Designing a minibinder against YabP

A phenylalanine on a strand of the Bacillales sporulation protein YabP sat at the centre of this binding site, with acidic residues to one side and a hydrophobic stretch of isoleucine and leucines to the other. The structures and binding outcomes described here were all computed, and none rests on a measured affinity.

Target sequence: MLNRKLMEISGVLNVESFDSEEFLLETECGFLMIRGQNLHIKNLNLEQGLVAIEGLVSETAYIDGNAQSKTKGIFGKLFK

Starting binder, 66 residues: SPSKEEKVAQAIAVYIAQVMSQRGLGSPREIFKEARGMSPKELYERYKDNLDSDELEVLKEIMAEA

A model of the two together, with the target as the first chain:
Amino acid sequence: MLNRKLMEISGVLNVESFDSEEFLLETECGFLMIRGQNLHIKNLNLEQGLVAIEGLVSETAYIDGNAQSKTKGIFGKLFK
Amino acid sequence: SPSKEEKVAQAIAVYIAQVMSQRGLGSPREIFKEARGMSPKELYERYKDNLDSDELEVLKEIMAEA
Repeated sequence: MLNRKLMEISGVLNVESFDSEEFLLETECGFLMIRGQNLHIKNLNLEQGLVAIEGLVSETAYIDGNAQSKTKGIFGKLFK
Repeated sequence: SPSKEEKVAQAIAVYIAQVMSQRGLGSPREIFKEARGMSPKELYERYKDNLDSDELEVLKEIMAEA
């Protein structure tokens, strides 16, 4: 397996935070957490809602916006 | 949805955070946390001394589109 991947995400409304090991993106489907190594933004086109991230991706998880009472459980999954 | 100026400001903030972090001036997370929410002009004024001439030209090109 190659040491590097290009991941393209659509429906992105905002980049909430990022660094080389973790991205948090606000999307039309909720917050998307991406974890990995040597991550960086390759392309950003917020007019089209597109973000391309390059690096070694190890995890991805969406925050489910279905119910507020489940927010803590969703965050627990993101930190496991 | 964000205005055109807000999208331009976001693009500038991301660019600044990645460029400065590649130079060891901080983590992208910490730099972007400070930079997000600023207007394009505020971003230029705050960060222009941290950027070289090529990087400033990129910033000015992004700002000119706004």

In the starting model, the binder's Val14, Ala17 and Gln18 on helix 1, and Pro28 and Phe32 on helix 2, surrounded that phenylalanine, target Phe18. Each candidate carried mutations in the binder and was compared with the working design, the best one up to that point.

The R29Y candidate was predicted to bind far more weakly. Binder Arg29, on helix 2, had formed salt bridges with target Asp19 and Glu22, a hydrogen bond to Ser17 and a backbone hydrogen bond with Phe18. The variant could not be docked reliably, but a rigid, neutral ring probably suited this acidic patch poorly.

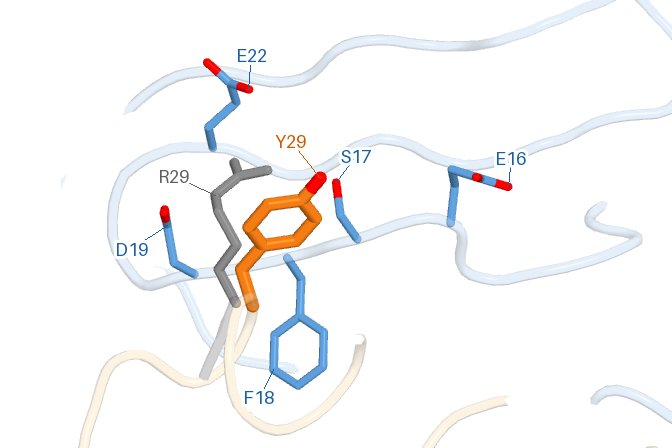
R29Y laid onto the earlier pose near target Ser17, Asp19 and Glu22, with the old side chain gray, the new one orange and target residues blue. Throughout, dashed lines are the polar contacts of just the one model drawn; the text follows the consensus of the predictions, so the two can differ.

With K7R, V14A and F32Y together, the modelled interaction became much weaker. In the binder, Lys7 had rested against target Leu46, Val14 against Phe18, Ile41 and Leu44, and Phe32 against Val15, Ser17 and Phe18. Burying a tyrosine hydroxyl may have been costly, but no dependable pose emerged and the three effects could not be separated.

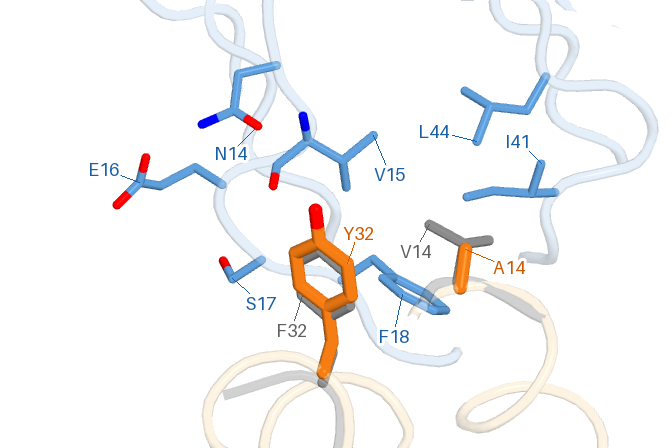
F32Y and V14A laid onto the earlier pose, facing target Val15, Phe18, Ile41 and Leu44.

A candidate combining K7N, A11F and R36M underperformed in silico. It shortened binder residue 7 beside target Leu46, put a large ring where Ala11 had only grazed Leu44, and removed the charge that paired Arg36 with target Glu16. Its placement was uncertain, and any of the three could have contributed.

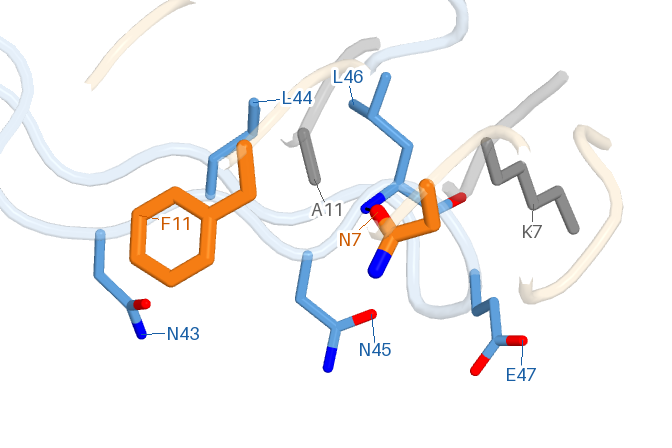
K7N and A11F beside target Leu44, Asn45, Leu46 and Glu47.

P28Y alone was expected to reduce affinity sharply. Binder Pro28, on helix 2, had fitted against target Phe18 and Asp19. The variant had no trustworthy pose, although tyrosine was plausibly too large for the spot and lacked proline's restraint on the backbone.

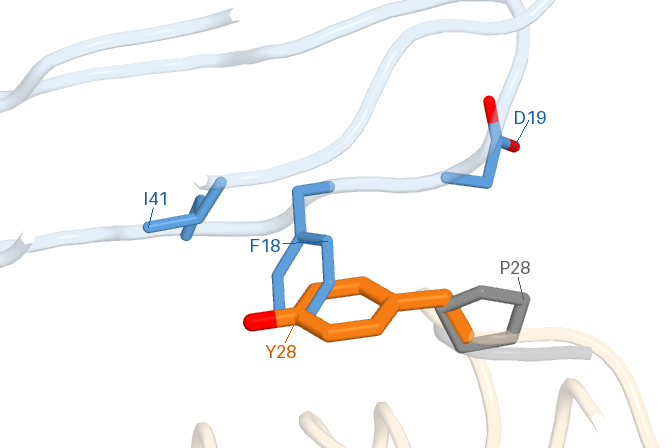
P28Y laid onto the earlier pose next to target Phe18, Asp19 and Ile41.

The pair K7V and R29F was far inferior by the score. Valine shortened the binder's reach toward target Leu46, and phenylalanine offered no charge to Asp19 and Glu22. The new contacts could not be established, but the result echoed R29Y in suggesting that aromatic rings did not suit binder position 29.

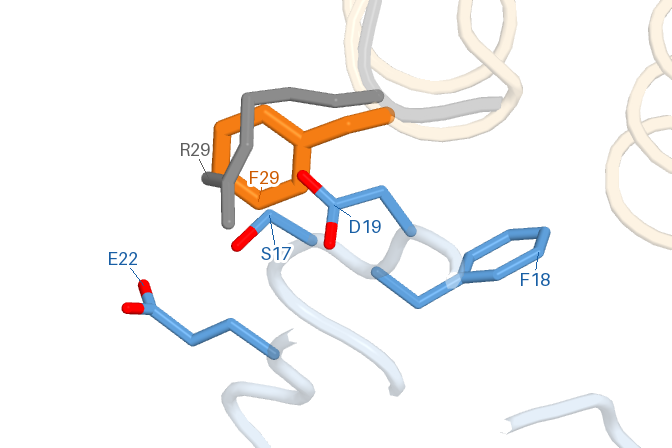
R29F laid onto the earlier pose among target Ser17, Phe18, Asp19 and Glu22.

V14I with V19I left predicted binding about the same. Binder Ile14 kept valine's contacts with target Phe18, Ile41 and Leu44 and also reached Val15, while binder residue 19 made no lasting target contact in either form. The extra hydrophobic contact brought no evident gain, and the starting sequence remained the working design.

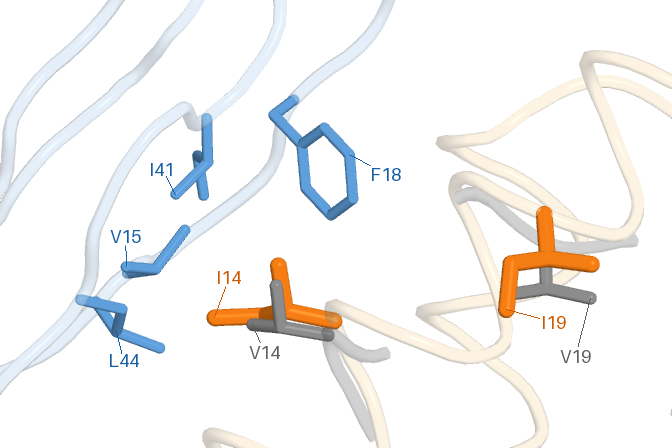
V14I and V19I, shown with target Val15, Phe18, Ile41 and Leu44.

Combining K7Q, R29A and R36E weakened the modelled interaction. The binder lost three positive charges, including those facing target Asp19, Glu22 and Glu16, and gained a glutamate where Arg36 had met Glu16. Poorer charge matching was a reasonable explanation, though there was no reliable pose to check it against.

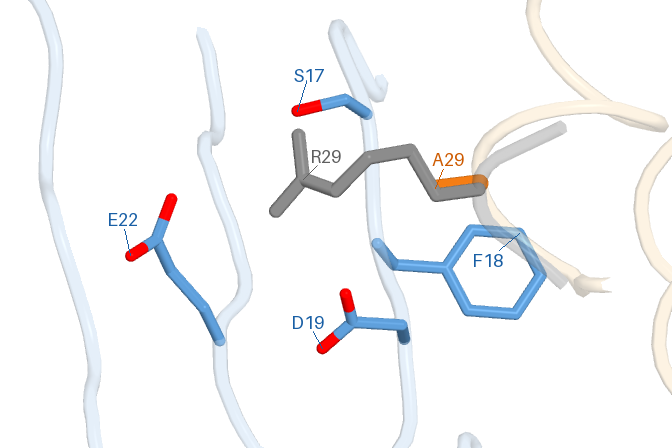
R29A laid onto the earlier pose opposite target Ser17, Asp19 and Glu22.

The candidate with K7L and R36N also underperformed in silico, and its binding geometry was unresolved. Leucine could in principle have replaced binder Lys7 against target Leu46, but asparagine could not reproduce the salt bridge from binder Arg36 to Glu16. Either lost charge might have mattered on this acidic surface.

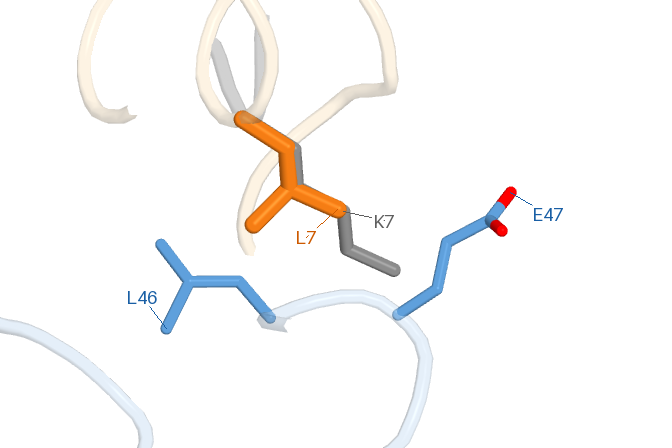
K7L laid onto the earlier pose beside target Leu46 and Glu47.

A11E was predicted to bind more tightly. Binder Ala11, on helix 1, had hardly reached target Leu44, whereas glutamate lay against both Leu44 and Leu46 and hydrogen-bonded to the Leu46 backbone. Its methylenes apparently covered the leucines while its carboxylate accepted a main-chain hydrogen bond. Although binder Gln18 lost contact with target Phe18, this candidate became the working design.

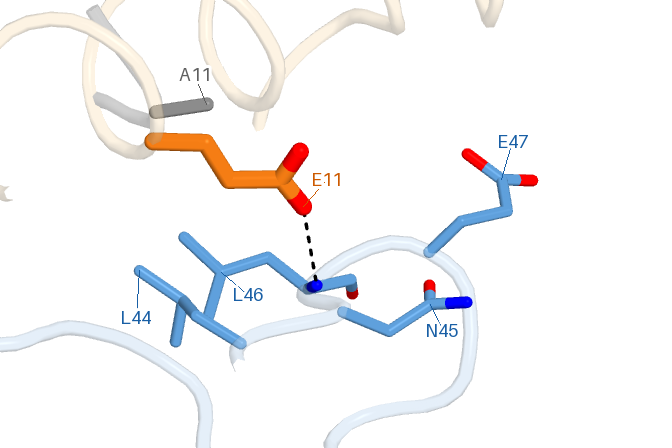
A11E alongside target Leu44, Asn45, Leu46 and Glu47.

Adding K4R, E6A and E65R gave a candidate that outperformed it in silico. Binder residue 4 only brushed target Glu47 before and after, residue 6 had no persistent target contact, and Arg65 on helix 4 came just within reach of Leu44 and Asn45. Such faint contacts did not explain the gain, though a more positive binder may have suited the acidic site. All three mutations were carried forward.

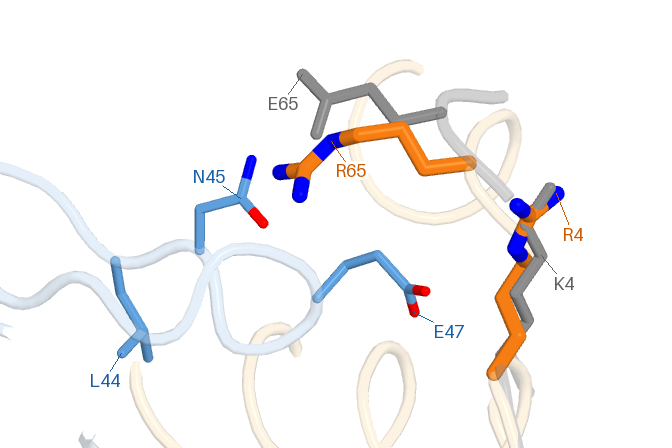
K4R and E65R with target Leu44, Asn45 and Glu47.

R4K, E11A and L25Y together were expected to reduce affinity greatly. In the working design, binder Glu11 had touched target Leu44, Asn45 and Leu46 and bonded to the Leu46 backbone, but alanine kept only Leu44. A salt bridge that binder Lys7 had been making with target Glu47 also disappeared. Binder Lys4 settled against Glu47, and loop residue 25 still had no stable target contact. Given the earlier A11E result, losing the glutamate was the likeliest cause, although it was not isolated here.

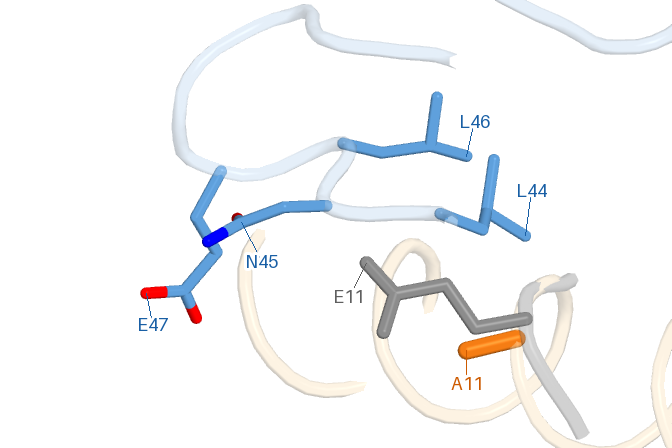
E11A facing target Leu44, Asn45 and Leu46.

R29K made essentially no difference to predicted binding. Binder Lys29 kept the backbone hydrogen bond with target Phe18 and the packing against Asp19, but lost the Ser17 hydrogen bond and both salt bridges. Binder Gln10 gained a contact with target Val15. Those particular side-chain bonds thus seemed dispensable, provided a long, flexible, positive residue remained. The working design kept arginine.

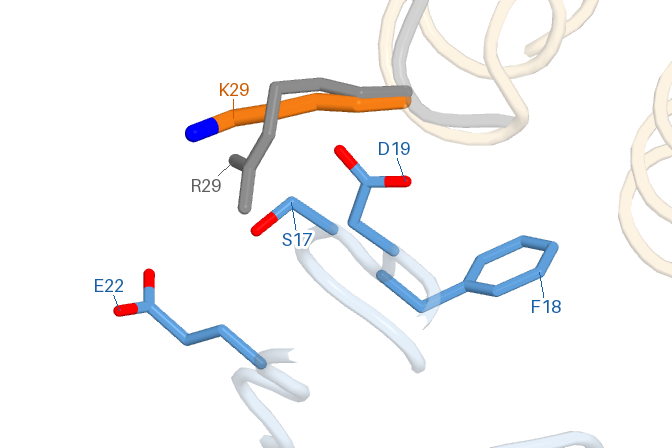
R29K near target Ser17, Phe18, Asp19 and Glu22.

When Q18Y was paired with R36E, the modelled interaction got much weaker. Binder Gln18 had lain against target His40 and Ile41 and hydrogen-bonded to the Ile41 backbone, a bond that a bulky tyrosine would probably struggle to reproduce. Binder Glu36 again set a negative charge opposite target Glu16. Without a credible pose, the loss could not be divided between them.

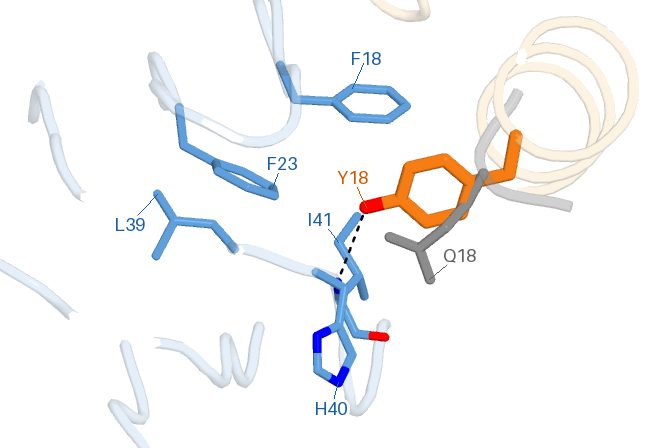
Q18Y with target Phe18, His40 and Ile41.

R29K with N50Y was about level with the working design by the score. Binder Lys29 again kept its hold on target Phe18 and Asp19 without the salt bridges, and binder Gln10 again reached Val15. Residue 50, on binder helix 3, had no sustained target contact as either asparagine or tyrosine. Neither mutation was retained.

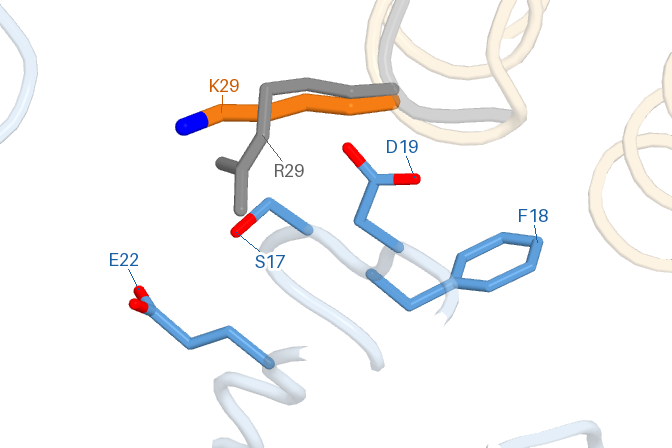
R29K opposite target Ser17, Asp19 and Glu22.

The candidate carrying K7R and V14I was predicted to bind more weakly. Binder Arg7 lay against target Leu46 and Glu47 but did not form lysine's salt bridge with Glu47. Binder Ile14 touched Val15, Phe18 and Leu44, as valine by then did, but lost Ile41. Since V14I had appeared in a neutral candidate earlier, the missing salt bridge was a plausible cause, though the surrounding sequence had changed too.

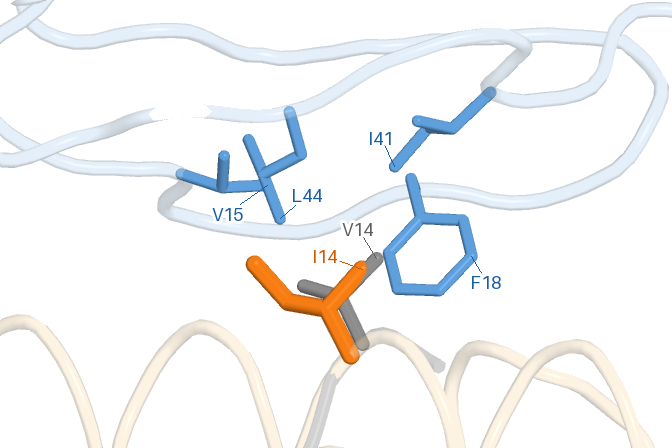
V14I among target Val15, Phe18, Ile41 and Leu44.

V14A with P40I was expected to enhance affinity. Binder Ala14 touched only target Phe18, giving up Val15, Ile41 and Leu44, and residue 40 on binder helix 3 made no lasting target contact before or after. Binder Gln18 regained its contact with Phe18, while Gln10 lost a hydrogen bond to the target Val15 backbone. The contacts did not readily account for the gain. Alanine may have let helix 1 seat better, or isoleucine may have helped the fold. V14A had also been part of a much poorer candidate earlier, so it could not be credited alone. Both mutations entered the working design.

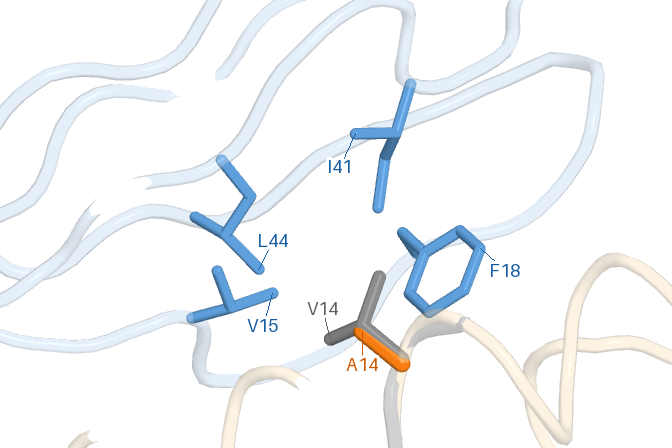
V14A facing target Val15, Phe18, Ile41 and Leu44.

E11R underperformed by a wide margin in silico. The binder shifted pose, losing both the Glu11 contacts along target Leu44 to Leu46 and the salt bridge from its Lys7 to Glu47. Binder Arg11 instead paired with target Glu22, touched Met33 and Phe79, bonded to the backbones of Leu78 and Lys80, and came close to the like-charged Arg35. Arginine cannot accept a hydrogen bond as glutamate does, which probably cost helix 1 its anchor. The mutation was discarded.

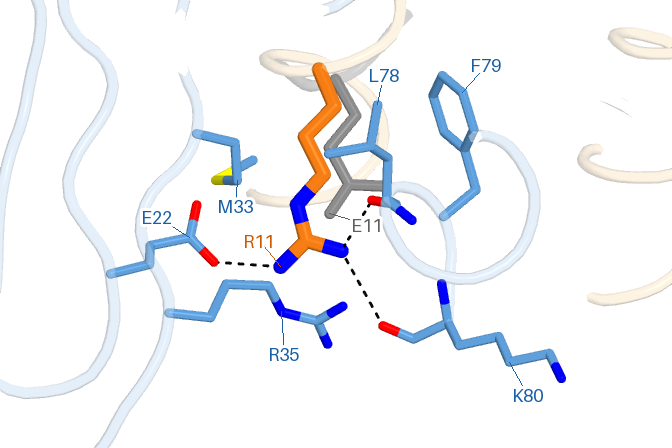
E11R, with the old binder laid onto the new pose, near target Glu22, Met33, Arg35 and Phe79.

The best design overall carried K4R, E6A, A11E, V14A, P40I and E65R. It was predicted to bind far more tightly than the starting binder, and its interface was modelled with confidence.

Final sequence: SPSREAKVAQEIAAYIAQVMSQRGLGSPREIFKEARGMSIKELYERYKDNLDSDELEVLKEIMARA

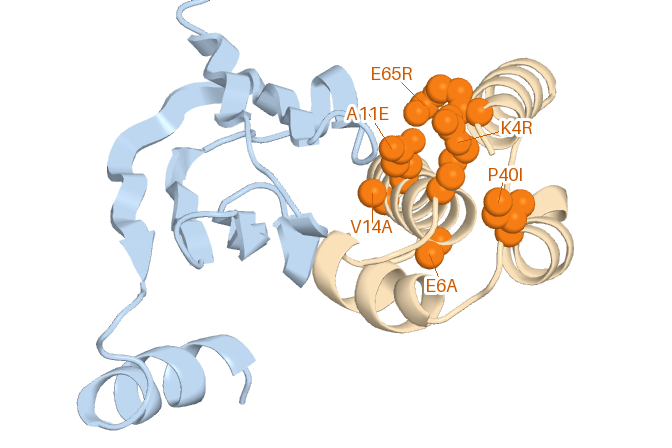
The whole final complex, with the target pale blue, the binder pale orange and side chains that differ from the start as orange spheres.

The predictions favored a binder that enclosed target Phe18 with compact residues, Ala14, Ala17 and Pro28, alongside Phe32 and a Gln18 that also bonded to the target Ile41 backbone. The best-supported gain came from glutamate at binder position 11, lying over target Leu44 to Leu46 and bonding to the Leu46 backbone. Positive side chains were favored opposite the target's acids, with arginine or lysine at binder position 29 facing Asp19 and Glu22 and, on evidence from combined mutations only, Lys7 facing Glu47 and Arg36 facing Glu16. The clearest things to avoid were tyrosine at binder position 28, aromatic rings at 29 and arginine at 11. With less certainty, the predictions also argued against tyrosine at 18 or 32 and against removing or reversing the charge at 36.